# Reshaping a minibinder's interface with YoeB

A lone methionine, contributed by a loop, joins lysine-rich helices and a stretch of strand to form this site on YoeB, a bacterial endoribonuclease. The binder is an 86-residue miniprotein.

Target: MGYKLKFSKYALKDAKRLEECGLDKKAKEILKILKENPYQNPPPYEKLKGNLRGKLSRRINIQHRIIYEVLDEEKIVKIYRMWTHYK

Starting design: MAERAIRELRRIERALNAAGGDRRRLRRVRLAILNVYRTEPAFRAIKARGNVHYEFLVAGAESENNEPGVLRTLIESGIDVLRRNQ

Here is the predicted structure of the unmutated complex.
């Protein structure tokens, strides 16, 4: 009962920036939640709208978030970004 | 010593450049990257220090995403991690 993570190239690049800002360990904690249950609440997640419809968001802090999509049948979580608010 | 690991990643990058859209070659490139992450002494030292960026790279290479842009990012980020942790 687990999910595999699949990273975009942008999310992989975001990992460097998170390390530089000291947010990498908090991001890791969120990714562990996503591997177990991407719908876990608490902590809360948001359903995104507009161009990001179908994607979910979890906060790393007040300014940074992880943007992802859940492919439930495949048991895959696609990680799109791990940084500031991007459309 | 990071130099050997960097040379191995550069060799894999040349294979990536030659792979085009060939799905089997791209998969072999990803697995080669993962092997370098797991076996090279320089990466093992970084792992032993609990480096989270390294953990993200391993997770990325373990995912079955064989897109050329992802593979190039794994190579470039791997070299960056090696250089930053010498």
């Amino acid at each position: 009962m687990g999910y595999k993570l699949k990273f975009s190239k942008y999310a992989l690049k975001d990992a460097k920036r998170l390390e530089e800002c000291g947010l990498d360990k908090k991001a890791k904690e969120i990714l562990k939640i996503l591997k177990e249950n991407p719908y876990q609440n608490p902590p809360p997640y948001e359903k995104l709208k507009g161009n990001l419809r179908g994607k979910l968001s979890r906060r790393i802090n007040i300014q940074h978030r992880i943007i992802y999509e859940v492919l439930d049948e495949e048991k895959i979580v696609k990680i799109y970004r791990m940084w500031t608010h991007y459309k | 010593m990071a130099e050997r690991a960097i040379r191995e990643l550069r060799r894999i990058e040349r294979a990536l450049n030659a792979a085009g859209g060939d799905r089997r070659r791209l998969r072999r490139v990803r697995l080669a990257i993962l092997n370098v992450y797991r076996t090279e002494p320089a990466f093992r030292a970084i792992k032993a220090r609990g480096n989270v960026h390294y953990e993200f790279l391993v997770a990325g290479a373990e995912s079955e995403n064989n897109e050329p842009g992802v593979l190039r990012t794994l190579i470039e980020s791997g070299i960056d991690v090696l250089r930053r942790n010498q």

All structures and outcomes here are computed predictions about the interface, not measurements. Each mutant is made from, and compared with, the best design so far, called the working design.

## Along the binder's helix 4

Problem. Binder Glu55 lies against target Lys28 and forms a salt bridge with it. Is predicted binding stronger or weaker with E55D?

Solution. Weaker. Asp55 keeps the salt bridge but loses the packing, probably because it is one methylene shorter. Binder Arg84 gains a bridge to target Glu20, which does not compensate.

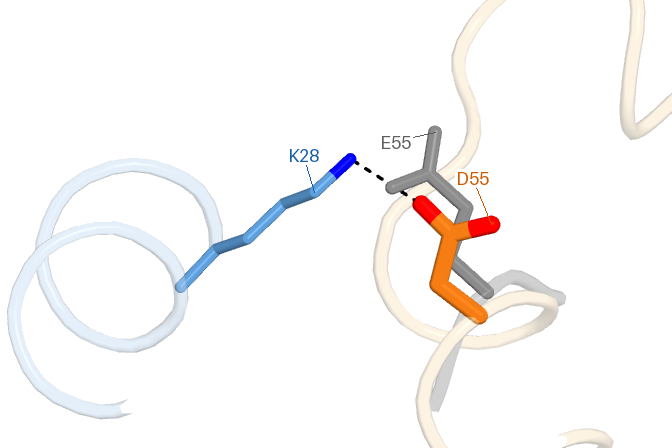
E55D beside target Lys28, with the old side chain gray, the new one orange and target residues blue. The close-ups each come from a single predicted structure, whose polar contacts are dashed; only those that persist from model to model count as bonds in the text.

Problem. Binder Gly60 grazes target Phe7 and Leu12, while Ser63 rests against target Lys6. Do G60R and S63K together reduce predicted binding?

Solution. Yes, greatly. The mutant has no reliable docked position. Two long, positive side chains near target lysines may bring both crowding and repulsion, but their effects cannot be separated.

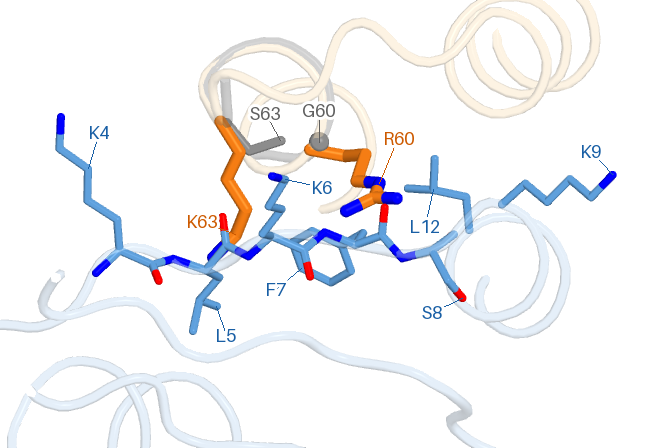
G60R and S63K laid onto the earlier design's pose, near target Lys6, Phe7, Lys9 and Leu12.

Problem. E55P replaces the binder glutamate that pairs with target Lys28. What is your verdict on modelled binding: tighter, looser or the same?

Solution. Much looser, with no trustworthy pose. Proline cannot form the salt bridge, and its lack of a backbone amide hydrogen probably disturbs helix 4.

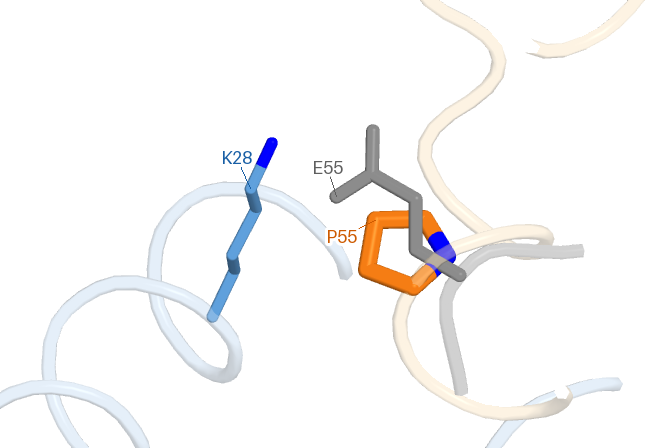
E55P beside target Lys28.

## Facing target Glu19 and Lys28

Problem. Binder His53 contacts target Ala15 and Lys16 and hydrogen-bonds to Glu19. Would you expect H53D to loosen the binder's predicted hold?

Solution. Yes, severely. The binder's placement becomes uncertain. Aspartate might suit Lys16, but it is short and would bring negative charge toward Glu19, a likely source of repulsion.

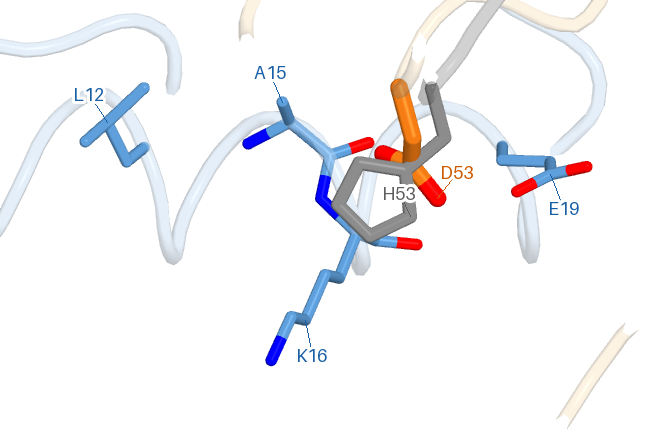
H53D near target Leu12, Ala15, Lys16 and Glu19.

Problem. H53R replaces the same histidine, beside target Ala15, Lys16 and Glu19. In what direction, if any, does predicted binding move?

Solution. Upward, and H53R enters the working design. Arg53 lies along Lys16 and Glu19, giving up the hydrogen bond and the Ala15 contact. Its length and positive charge plausibly suit this spot, although no salt bridge to Glu19 appears.

Nearby, binder Arg84 switches its bridge from target Glu19 to Glu20 and sits close to the like charge of Lys16. Binder Asp80 stops packing against Lys16 but keeps its salt bridge.

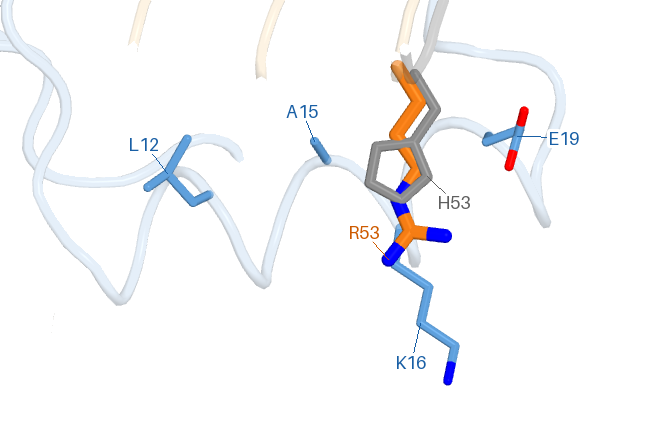
H53R near target Leu12, Ala15, Lys16 and Glu19.

Problem. Binder Val52 nestles against target Asp24 and Lys28. With V52N, is the modelled complex more or less stable?

Solution. Far less stable. Asn52 keeps both contacts and adds hydrogen bonds to both residues. Binder Arg53 also gains a salt bridge to target Glu19, and Asp80 regains its packing against Lys16. These contacts do not explain the loss. Possibly the new bonds fail to repay the cost of stripping water from a polar amide.

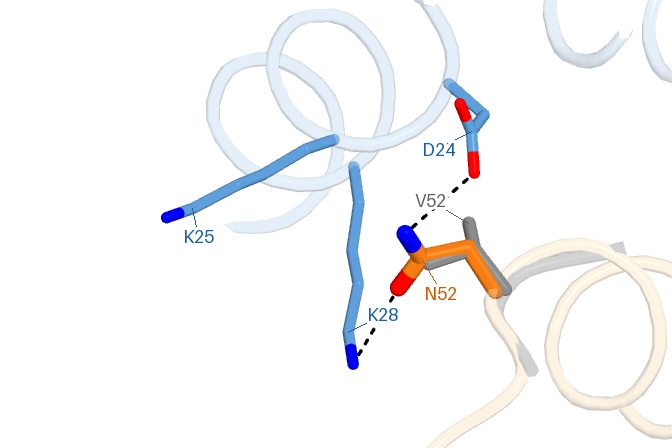
V52N near target Asp24, Lys25 and Lys28.

Problem. With Arg53 in place, binder Glu55 still leans on target Lys28 and pairs with its charge. Is predicted binding stronger or weaker with E55D in this setting?

Solution. Weaker again. The salt bridge survives and the packing disappears. The same result in two backgrounds suggests that glutamate's reach matters as well as its charge.

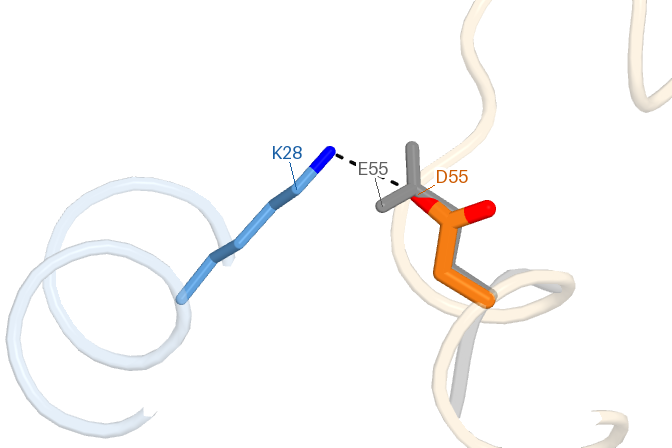
E55D beside target Lys28.

## The loop at Asn51 and the binder's helix 5

Problem. Binder Asn51 hydrogen-bonds to target Glu19, and binder Asp80 forms a salt bridge with target Lys16. Do N51H and D80R together reduce predicted binding?

Solution. Yes, sharply, and no dependable pose emerges. Arg80 would turn attraction to Lys16 into repulsion, while His51 may fit the hydrogen bond poorly. Either or both could be responsible.

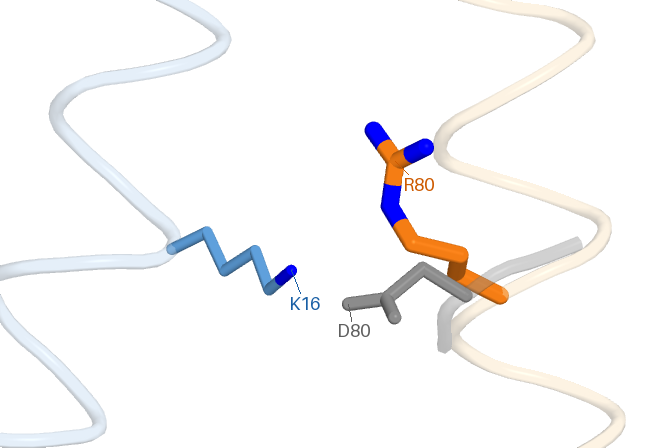
D80R beside target Lys16.

Problem. N51D replaces that same partner of target Glu19, and T73W replaces a binder threonine touching target Lys9, Leu12 and Lys13. Is modelled binding tighter, looser or the same?

Solution. Much looser. The complex cannot be modelled with confidence. Asp51 would swap a hydrogen-bond donor for a negative charge facing Glu19, and Trp73 may be too bulky against the target helix. This mutant isolates neither effect.

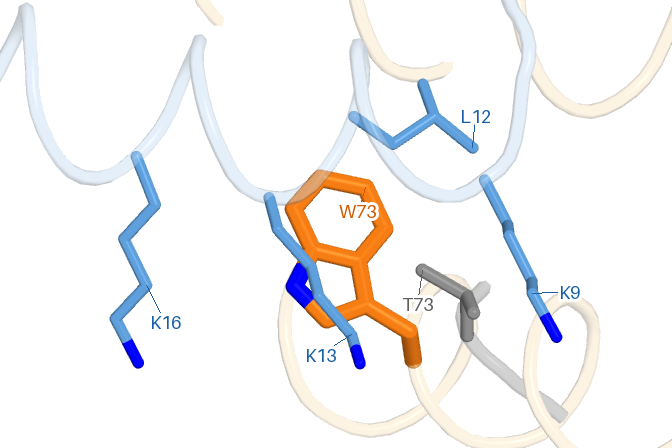
T73W near target Lys9, Leu12, Lys13 and Lys16.

## The nonpolar patch and its rim

Problem. Binder Phe56 sits among target Ala15, Lys28, Leu31 and Met82. Would you expect F56Y to loosen the predicted hold?

Solution. Yes, drastically, leaving the binding mode unresolved. Tyrosine adds only a hydroxyl, but this largely nonpolar pocket probably offers it neither room nor a hydrogen-bond partner.

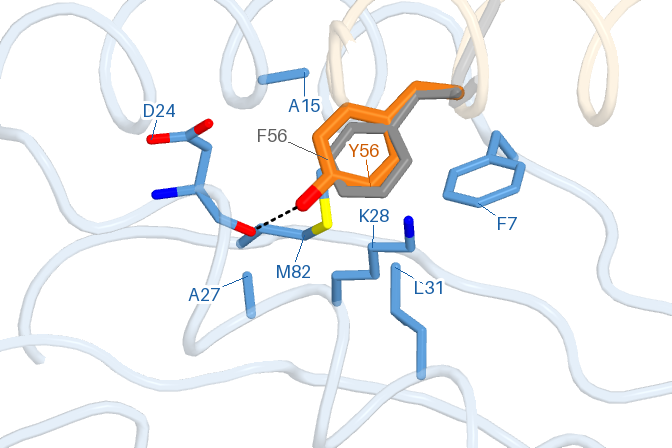
F56Y amid target Phe7, Ala15, Asp24, Ala27, Lys28, Leu31 and Met82.

Problem. Binder Gly60 makes only faint contact with target Phe7 and Leu12. In what direction, if any, does G60W move predicted binding?

Solution. Steeply downward, with no convincing pose. Although tryptophan is hydrophobic like these neighbors, its double ring probably needs more room than the gap provides.

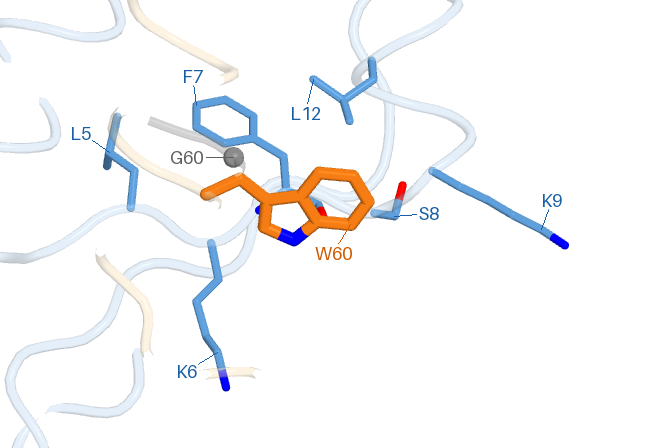
G60W near target Lys6, Phe7, Lys9 and Leu12.

Problem. Binder Asn65, in the loop between helices 4 and 5, lies against target Lys6. With N65L, is the modelled complex more or less stable?

Solution. Far less stable. Leu65 still meets Lys6, but binder Phe56 loses contact with target Lys28, and binder Val70 with target Lys9. These distant losses suggest that leucine alters the loop and shifts how the helices sit.

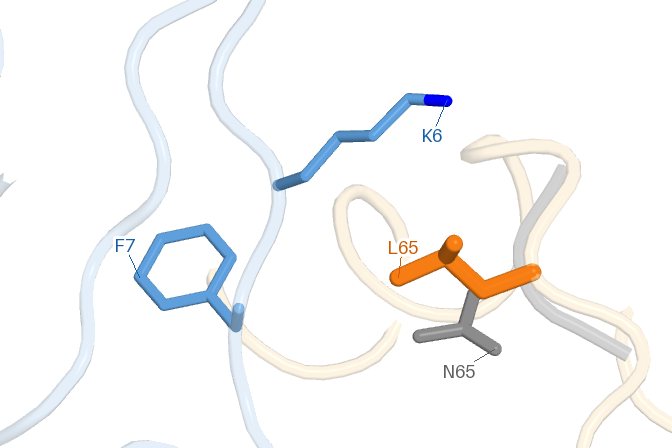
N65L near target Lys6 and Phe7.

Problem. Binder Gly69, in helix 5, just brushes target Lys9. Is predicted binding stronger or weaker with G69L?

Solution. Much weaker. Leu69 makes no more than glancing contact with Lys9, while binder Val70 loses its contact with that lysine. The added bulk may nudge the helix aside, though this small change hardly explains so large a drop.

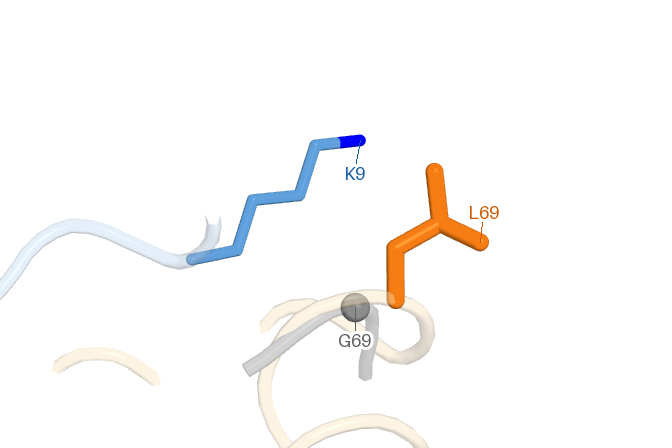
G69L beside target Lys9.

Problem. G60A replaces the binder glycine that skims target Phe7 and Leu12. Does it reduce predicted binding?

Solution. No, it increases it greatly, and G60A joins H53R in the working design. Ala60 fits against both target residues, while binder Ala59 gives up its contact with Phe7. A methyl group apparently fills a gap too small for tryptophan. Alanine also favors a helix more than glycine does, which may help.

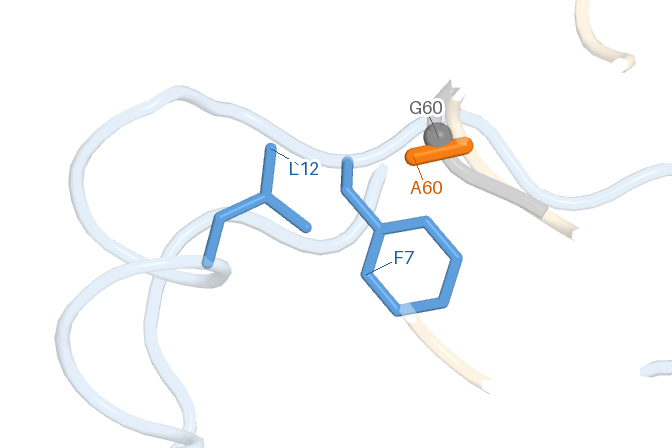
G60A beside target Phe7 and Leu12.

## Around target Leu12 and the interface edges

Problem. Binder Leu74 makes a nonpolar contact with target Leu12. What is your verdict on modelled binding with L74Y: tighter, looser or the same?

Solution. Much looser, and the binder's position is uncertain. A longer, rigid ring with a polar tip probably cannot occupy the space that leucine fills.

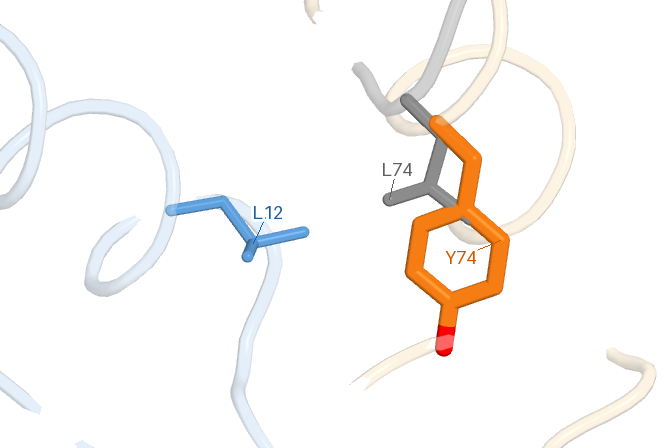
L74Y beside target Leu12.

Problem. Binder Asn65 now only grazes target Phe7, and binder Arg84 sits near the like charge of target Lys16. Would you expect N65D with R84L to loosen the predicted hold?

Solution. No, the pair tightens it, and both replacements enter the working design. Asp65 lightly touches target Lys6 and Phe7, Leu84 has no consistent target contact, and binder Val70 loses contact with target Lys9.

The likely benefit is electrostatic: a positive charge leaves the vicinity of Lys16, and a negative one arrives near Lys6. Aspartate also resembles asparagine in shape and may preserve the loop better than leucine does. Neither replacement can be credited alone.

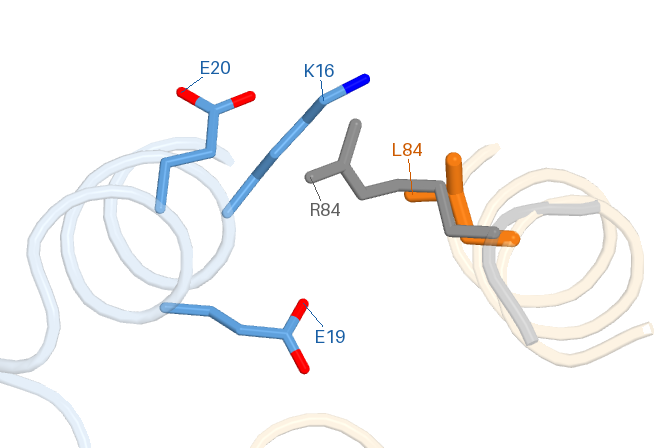
R84L near target Lys16, Glu19 and Glu20.

Problem. Binder Ala60 fits against target Phe7 and Leu12, and binder Leu74 also meets Leu12. In what direction, if any, do A60L and L74Y together move predicted binding?

Solution. Far downward, with no credible pose. Both add bulk around Leu12, so crowding is plausible. However, L74Y is already very damaging on its own, so the effect of A60L remains unknown.

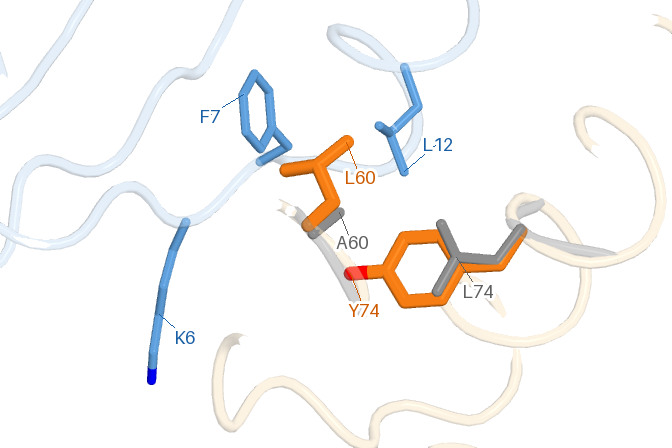
A60L and L74Y laid onto the earlier design's pose, near target Lys6, Phe7 and Leu12.

## What YoeB wants from a binder

The best design carries H53R, G60A, N65D and R84L. Its interface is modelled with confidence, and its predicted binding is far better than that of the starting design.

Final design: MAERAIRELRRIERALNAAGGDRRRLRRVRLAILNVYRTEPAFRAIKARGNVRYEFLVAAAESEDNEPGVLRTLIESGIDVLRLNQ

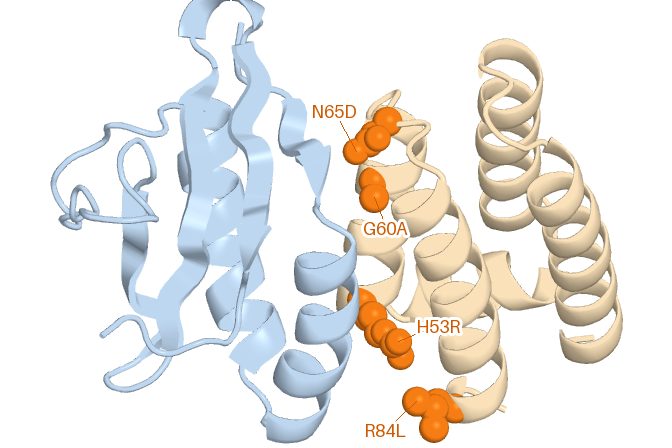
The whole final complex, with the target pale blue, the binder pale orange and side chains that differ from the start as orange spheres.

The predictions favor a closely fitted nonpolar center. Binder Phe56 occupies the pocket formed by target Ala15, Ala27, Lys28, Leu31 and Met82. Binder Ala60 supplies a small side chain against target Phe7 and Leu12, and binder Leu74 adds an aliphatic contact with Leu12. At the margin, valine suits binder position 52 better than asparagine, despite its charged neighbors.

Around this center, the predictions favor charges matched to their surroundings: a long arginine at binder position 53 beside target Lys16 and Glu19, and glutamate rather than aspartate at 55 for target Lys28. Asp65 with Leu84 is favored as a pair.

The binder also retains Asn51 for target Glu19, Asp80 for Lys16, Ser63 against Lys6, and Thr73 against Lys9, Leu12 and Lys13. These four are replaced only in paired mutants, so their individual importance is uncertain.

The predictions argue against tyrosine at binder position 56 or 74, tryptophan at 60, leucine at 65 or 69, proline at 55 and aspartate at 53. On this surface, close fit and suitable charge appear to count for more than extra bulk or additional hydrogen bonds.